A binder for this site had to satisfy two kinds of chemistry at once. The target, a Clostridium protein containing a resolvase/invertase-type recombinase catalytic domain, presented aromatic rings alongside acidic side chains and stretches of loop backbone. Covering the rings called for nonpolar surface, but any polar group buried with them would need a partner to replace water.

Target sequence: METLNMITDKTIALYIRKEHNGENFSTGYGRLQWLRYELEEHEGRIKTFIDDTNEPLKLARLLEEILIGNIDVVLIWSIEDIDEYMFKHLALQCKEKKVSIISFCESYEWINEQVEIIAEKSK

Starting binder, an 88-residue helical miniprotein: QNEKLFGIRKKLKELREQNREVLENTPLTETQRLLLESMIEWVDEQIKRIDSAASSGSDNSEVEDASQFIYNRFNEAFNKVRRRIRRQ

Here is the predicted structure of the unmutated complex.
């Protein structure tokens, strides 16, 4: 991912939500392994936040980390992993704290467009 | 017209076959094997999304753009793994 090459010394929050409760990330399956593979040359801190399908508890903790200034970049697999209500909160807080949101499945430009739409509607 | 979507679908099917060929014919680390197997699953999901969009009869320009981006991302990811394999 070209965008990640430009931020190798930053603190990255890796966020992913299980597609179902039986999904096993510990043996290197799927989306988590691909994100980790893209980060293999990253020299900065990586903080990993993994939610079960129905409970956004780690996303809430990620929002707290952003608020206190501990996160420079949020890396996700897809915007589809985050419900619309929680993504609005994430987008607004990332914009305020100048935290970049980067996705594997969506372009950086498209993600930023969604953030600006949300920010405009919140005025 | 679904001509662009079906072109992207064809490229995704070719990418899937490239993954399968490597899995069948190349000594791989456990990590490399898991990466390529998971890519096949994601490619299959994207093909299903294209087929669903094509059957809807609606304007598909957003789906076309998303599908093109996803193909480009997956193709680059696959080539990154292939380059690593060639270096070992």
């Amino acid at each position: 991912m070209e965008t990640l090459n430009m931020i190798t010394d930053k603190t990255i929050a890796l966020y992913i939500r299980k597609e179902h409760n039986g999904e096993n990330f510990s043996t290197g399956y799927g989306r988590l392994q691909w994100l980790r593979y893209e980060l293999e040359e990253h020299e900065g801190r990586i903080k990993t936040f993994i939610d079960d399908t129905n409970e956004p508890l780690k996303l809430a903790r990620l929002l707290e980390e952003i608020l206190i200034g501990n996160i420079d970049v949020v890396l996700i697999w897809s915007i589809e992993d985050i419900d619309e209500y929680m993504f609005k909160h994430l987008a607004l807080q990332c914009k305020e704290k100048k935290v970049s949101i980067i996705s594997f499945c969506e372009s950086y430009e498209w993600i930023n467009e969604q953030v600006e739409i949300i920010a405009e509607k919140s005025k | 017209q679904n001509e662009k979507l079906f072109g992207i679908r064809k490229k995704l099917k070719e990418l899937r076959e490239q993954n399968r060929e490597v899995l069948e014919n190349t000594p791989l680390t456990e990590t490399q094997r898991l990466l390529l197997e998971s890519m096949i699953e994601w490619v299959d999901e994207q093909i299903k999304r294209i087929d669903s969009a094509a059957s809807s009869g609606s304007d598909n320009s957003e789906v076309e753009d998303a599908s093109q981006f996803i193909y480009n991302r997956f193709n680059e990811a696959f080539n990154k793994v292939r380059r690593r394999i060639r270096r070992q």

The binder faced the target with its second and third helices. Each mutant was compared with the template, meaning the best design up to that point. The structures and outcomes described here are all computational, predicted by a model rather than measured in an experiment.

## Mutant 1: F69T and R73I

Together, F69T and R73I were strongly disfavored by the calculation. In the template's third helix, Phe69 lay against the target's Cys105, Glu106 and Ser107, while Arg73 touched Met1 and Phe104 and hydrogen-bonded to the backbone of Ser103 and Phe104. The mutant could not be placed reliably on the target, and the two substitutions could not be judged separately.

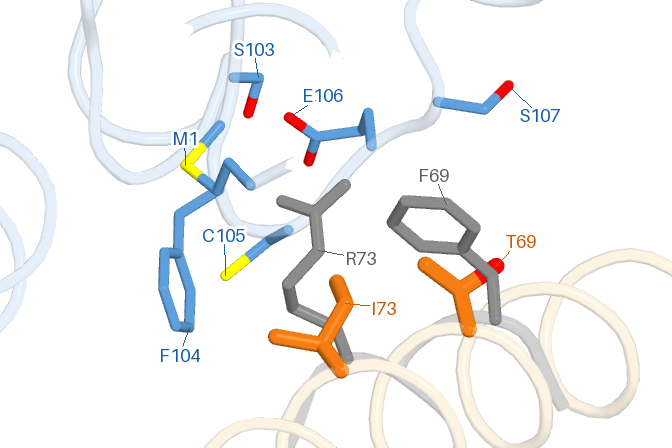
R73I and F69T overlaid on the template's pose near target Met1 and Ser103 to Ser107, with old side chains gray, new ones orange and target residues blue. Throughout, dashed lines are the polar contacts of just the one model drawn; the description keeps to bonds found in a majority of the models.

## Mutant 2: R73M

R73M alone was predicted to weaken binding greatly, again leaving no dependable model of the complex. Methionine is long and flexible like arginine, but its side chain cannot donate hydrogen bonds. Arginine's bonds to the target backbone were therefore probably important.

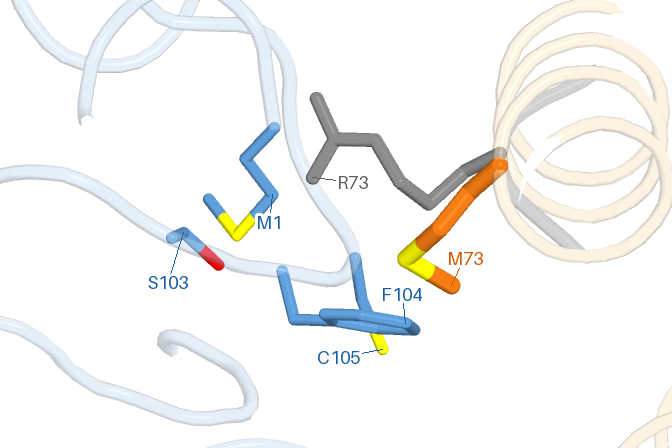
R73M overlaid on the template's pose beside target Met1, Ser103, Phe104 and Cys105.

## Mutant 3: I50V and K80R

The calculation strongly disfavored I50V with K80R. Binder Lys80, in the third helix, had rested on target Tyr37 and formed salt bridges with Glu38 and Glu40; arginine kept only the bridge to Glu38. Binder Trp42 also lost touch with Glu19. Position 50, in the second helix, made no consistent target contact, but an effect on the binder's own fold could not be excluded.

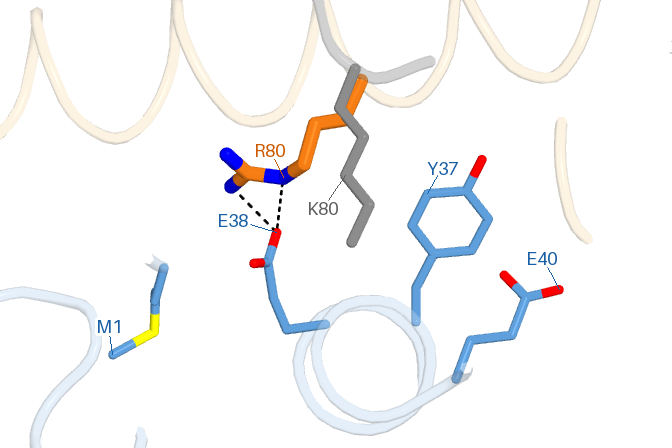
K80R with target Tyr37, Glu38 and Glu40.

## Mutant 4: L35V

A large loss of affinity was predicted for L35V. In the second helix, Leu35 had contacted target Gln33, Trp34 and Tyr37, with a backbone hydrogen bond to Trp34. The shorter, β-branched valine lost Tyr37 and that bond, and binder Leu34 and Ser38 lost their respective contacts with Tyr29 and Trp34. New contacts formed elsewhere, but apparently could not make up for leucine's fit.

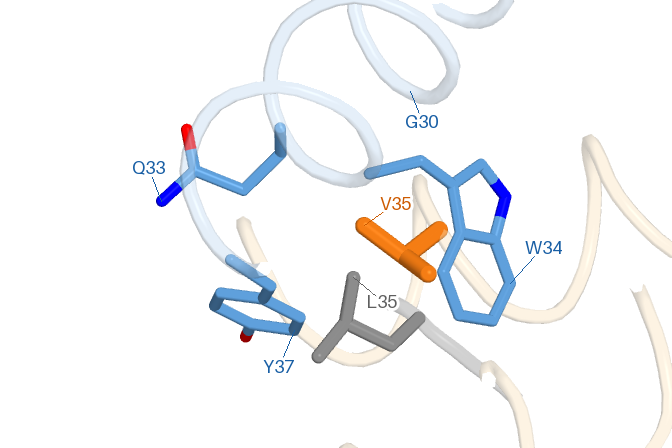
L35V among target Gln33, Trp34 and Tyr37.

## Mutant 5: F69S and A77K

F69S combined with A77K was heavily disfavored, and the modelled binding arrangement was uncertain. Serine removed the ring that covered the target's Cys105 loop, while lysine put a long, charged chain where Ala77 of the third helix had met target Trp34. Either could have been responsible.

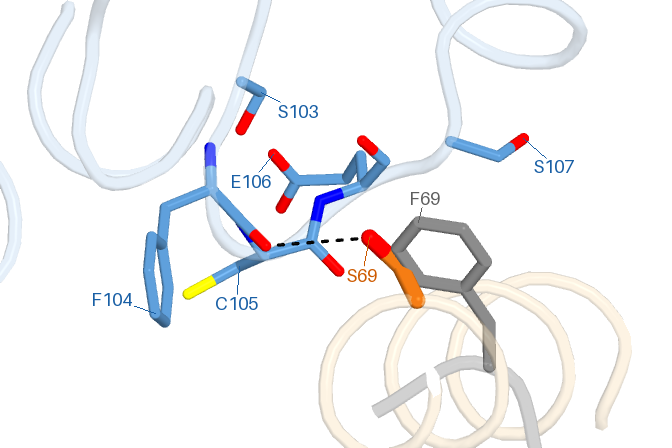
F69S beside the target loop containing Cys105, Glu106 and Ser107.

## Mutant 6: E41S

E41S was predicted to strengthen binding, and this mutant became the template. Glu41, in the second helix, had no lasting target contact, and serine only grazed Ser26 and Thr27. Binder Ser38 gained contact with Gly30, while Trp42 lost Glu19. Removing a negative charge near an acidic target may have helped, although the contacts offered no clear explanation.

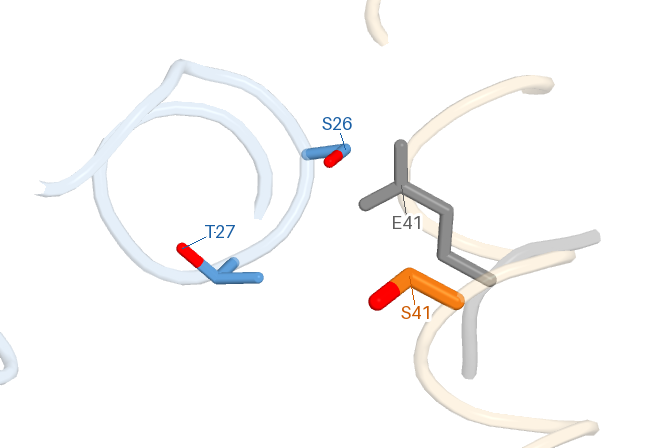
E41S near target Ser26 and Thr27.

## Mutant 7: W42K

W42K was strongly disfavored by the calculation. The indole of Trp42, in the second helix, had lain against target Arg31 and Trp77. Lysine instead touched Cys105 and formed a salt bridge with Glu80, while binder Glu45 came close to the like charges of Glu19 and Glu80. An added ion pair seemed a poor exchange for a broad aromatic face.

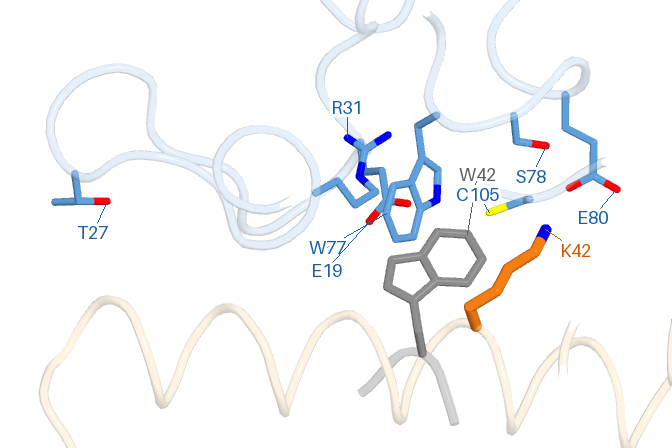
W42K among target Arg31, Trp77, Glu80 and Cys105.

## Mutant 8: M39Q

The calculation disfavored M39Q. Both side chains at this second-helix position contacted target Trp34, so no lost contact accounted for the result. Methionine's nonpolar thioether probably suited the ring better than an amide, which is costly to withdraw from water.

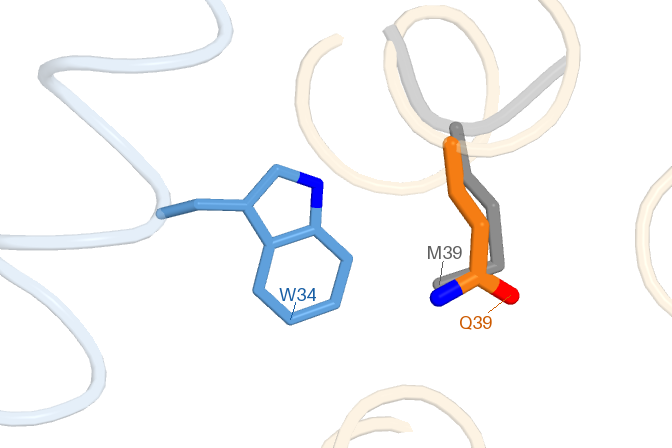
M39Q against target Trp34.

## Mutant 9: R73Q

R73Q was predicted to weaken binding considerably. Glutamine still touched target Phe104 and bonded to its backbone, but lost Met1 and the bond to Ser103. Binder Lys80 also lost its salt bridge to Glu40. As methionine had suggested, the position seemed to need arginine's combination of reach, charge and hydrogen-bond donors.

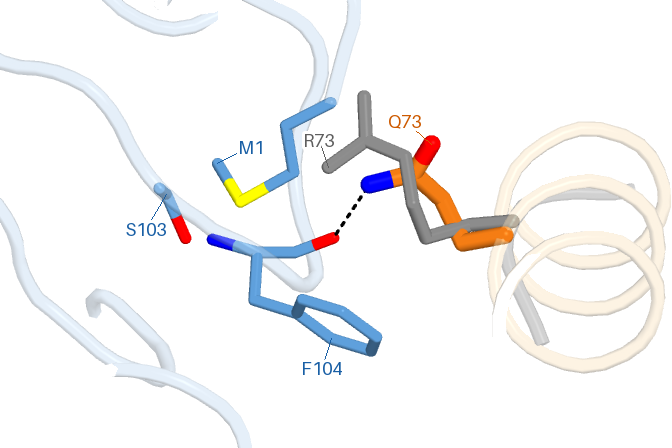
R73Q with target Met1, Ser103 and Phe104.

## Mutant 10: R49Y

Predicted binding fell sharply with R49Y. Arg49, in the second helix, had formed a salt bridge with target Glu80, whereas the uncharged tyrosine found no regular partner. The bridge from binder Lys80 to Glu40 disappeared too. Losing these ion pairs was a plausible cause.

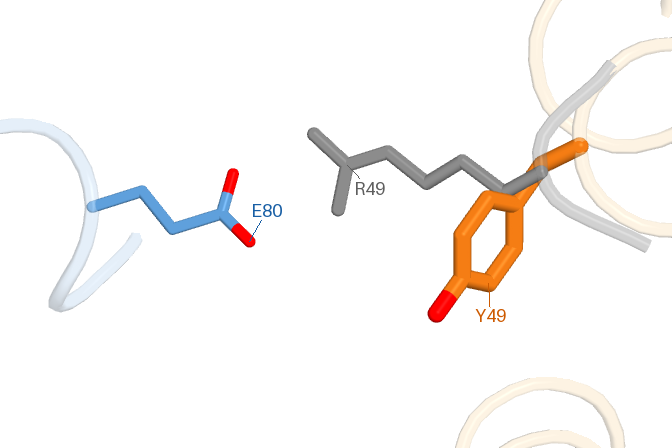
R49Y near target Glu80.

## Mutant 11: L35I and F74L

The pair L35I and F74L was strongly disfavored. Isoleucine retained leucine's neighbors but lacked its backbone hydrogen bond to target Trp34. In the third helix, Phe74 had contacted target Trp77, Phe104 and Cys105; leucine kept only Phe104 and added Trp34. Binder Lys80 also lost Tyr37 and Glu40. Both substitutions preserved hydrophobicity, suggesting that shape mattered, though neither was isolated.

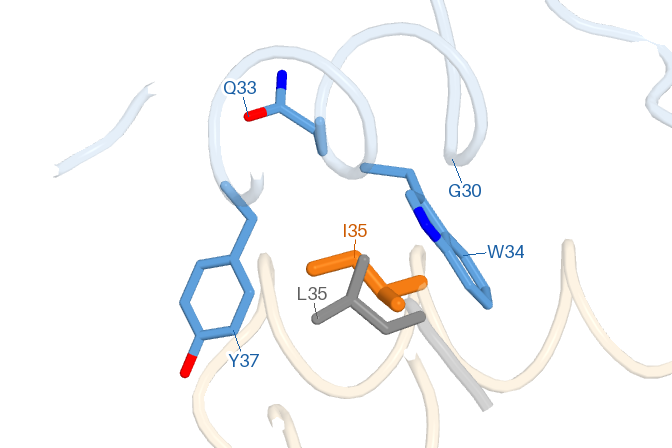
L35I among target Gln33, Trp34 and Tyr37.

## Mutant 12: L28A and A77S

L28A with A77S was favored by the calculation, and both were carried into the template. Binder position 28 lay in a loop without consistent target contact. Ser77 preserved alanine's contact with target Trp34 and added hydrogen bonds to Trp34 and Glu38. Binder Trp42 and Phe74 also reached Trp34, and Ser38 bonded to the Gly30 backbone, although Leu35 and Val81 gave up some contacts. A small hydroxyl finding polar partners was an attractive explanation, but L28A might also have contributed.

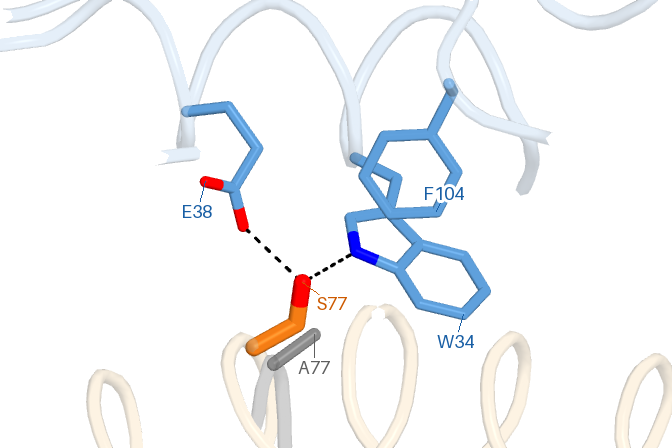
A77S with target Trp34, Glu38 and Phe104.

## Mutant 13: W42Q and R84K

Combining W42Q and R84K was predicted to weaken binding severely. Trp42 now contacted target His20, Arg31, Trp34 and Trp77, and glutamine kept only Arg31 and Trp77. In the third helix, Lys84 preserved arginine's salt bridge to Glu40. The contacts pointed toward the missing indole, without establishing it as the cause.

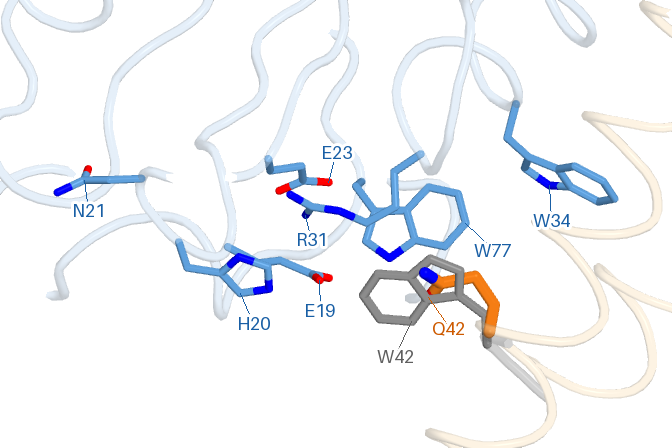
W42Q near target His20, Arg31, Trp34 and Trp77.

## Mutant 14: E45L and K80R

E45L with K80R left predicted binding essentially unchanged, and the template was retained. Glu45, in the second helix, had only brushed target Asn21, and leucine made no persistent contact. Arg80 exchanged lysine's contacts with Tyr37 and Glu40 for a salt bridge to Glu38. Arginine was thus tolerated here, unlike in mutant 3, but both the template and the accompanying substitution differed.

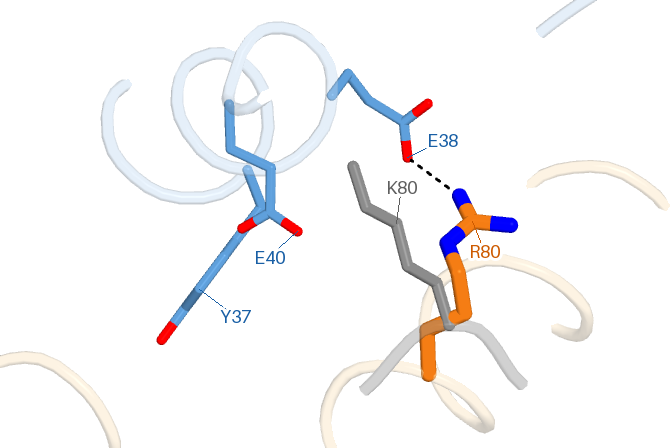
K80R beside target Tyr37, Glu38 and Glu40.

## Mutant 15: L34V and R49K

The calculation weighed heavily against L34V with R49K. Binder Leu34, in the second helix, had touched target Tyr29, whereas valine touched Gln33. Lys49 kept the salt bridge to Glu80, but Ser38 lost its bond to Gly30 and Trp42 lost Trp34. Keeping charge and hydrophobicity was insufficient, although either substitution could have caused the decline.

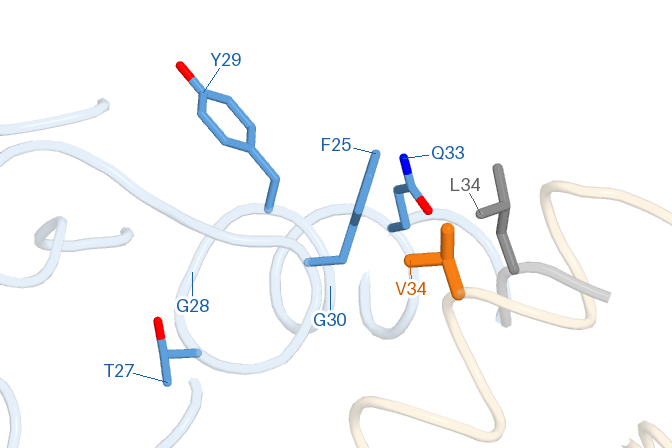
L34V near target Tyr29, Gly30 and Gln33.

## Mutant 16: W42Q

On its own, W42Q was also strongly disfavored. Glutamine again kept target Arg31 and Trp77 while losing His20 and Trp34, so this substitution was sufficient for a large predicted loss without R84K. Like lysine, it probably could not fill the space that the indole had occupied.

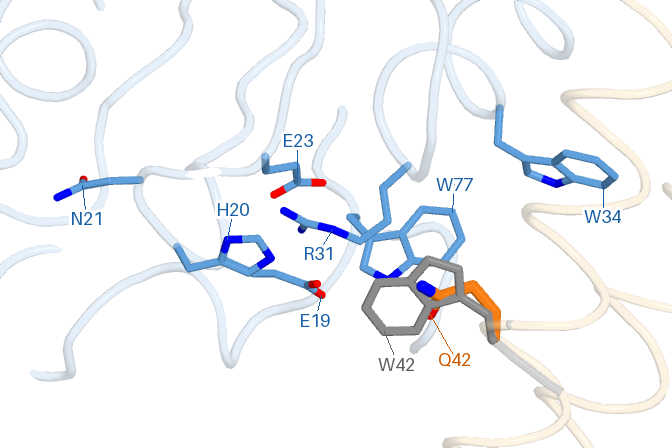
W42Q with target His20, Arg31, Trp34 and Trp77.

## What the target asked of a binder

The best design was mutant 12, carrying L28A, E41S and A77S. The calculation favored it greatly over the starting binder and modelled its interface with confidence.

Final sequence: QNEKLFGIRKKLKELREQNREVLENTPATETQRLLLESMISWVDEQIKRIDSAASSGSDNSEVEDASQFIYNRFNESFNKVRRRIRRQ

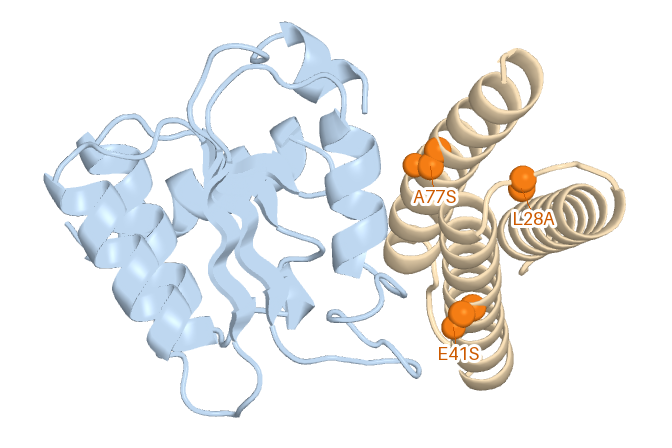
The final complex, with the target pale blue, the binder pale orange and the side chains that differ from the start as orange spheres.

The predictions favored large nonpolar side chains over the target's aromatic surface: binder Trp42 against His20, Arg31, Trp34 and Trp77, and Leu35 and Met39 against Trp34, with Leu35 also reaching Tyr37. Binder Leu34, Phe69 and Phe74 extended this coverage, but were changed only in pairs, so their individual importance remained uncertain.

Around that core, the favored design matched polar groups to specific partners. Binder Arg73 bonded to the backbone of target Ser103 and Phe104, Arg49 paired with Glu80, and Lys80 and Arg84 paired with Glu40. Serine was favored over glutamate at binder position 41. At position 77, serine accompanied by L28A was favored, and bonded to target Trp34 and Glu38.

The calculations argued against polar replacements for binder Trp42 or Met39, β-branched residues at position 35, and uncharged replacements for Arg49 or Arg73. They favored keeping the large contacting side chains intact and making small adjustments beside them.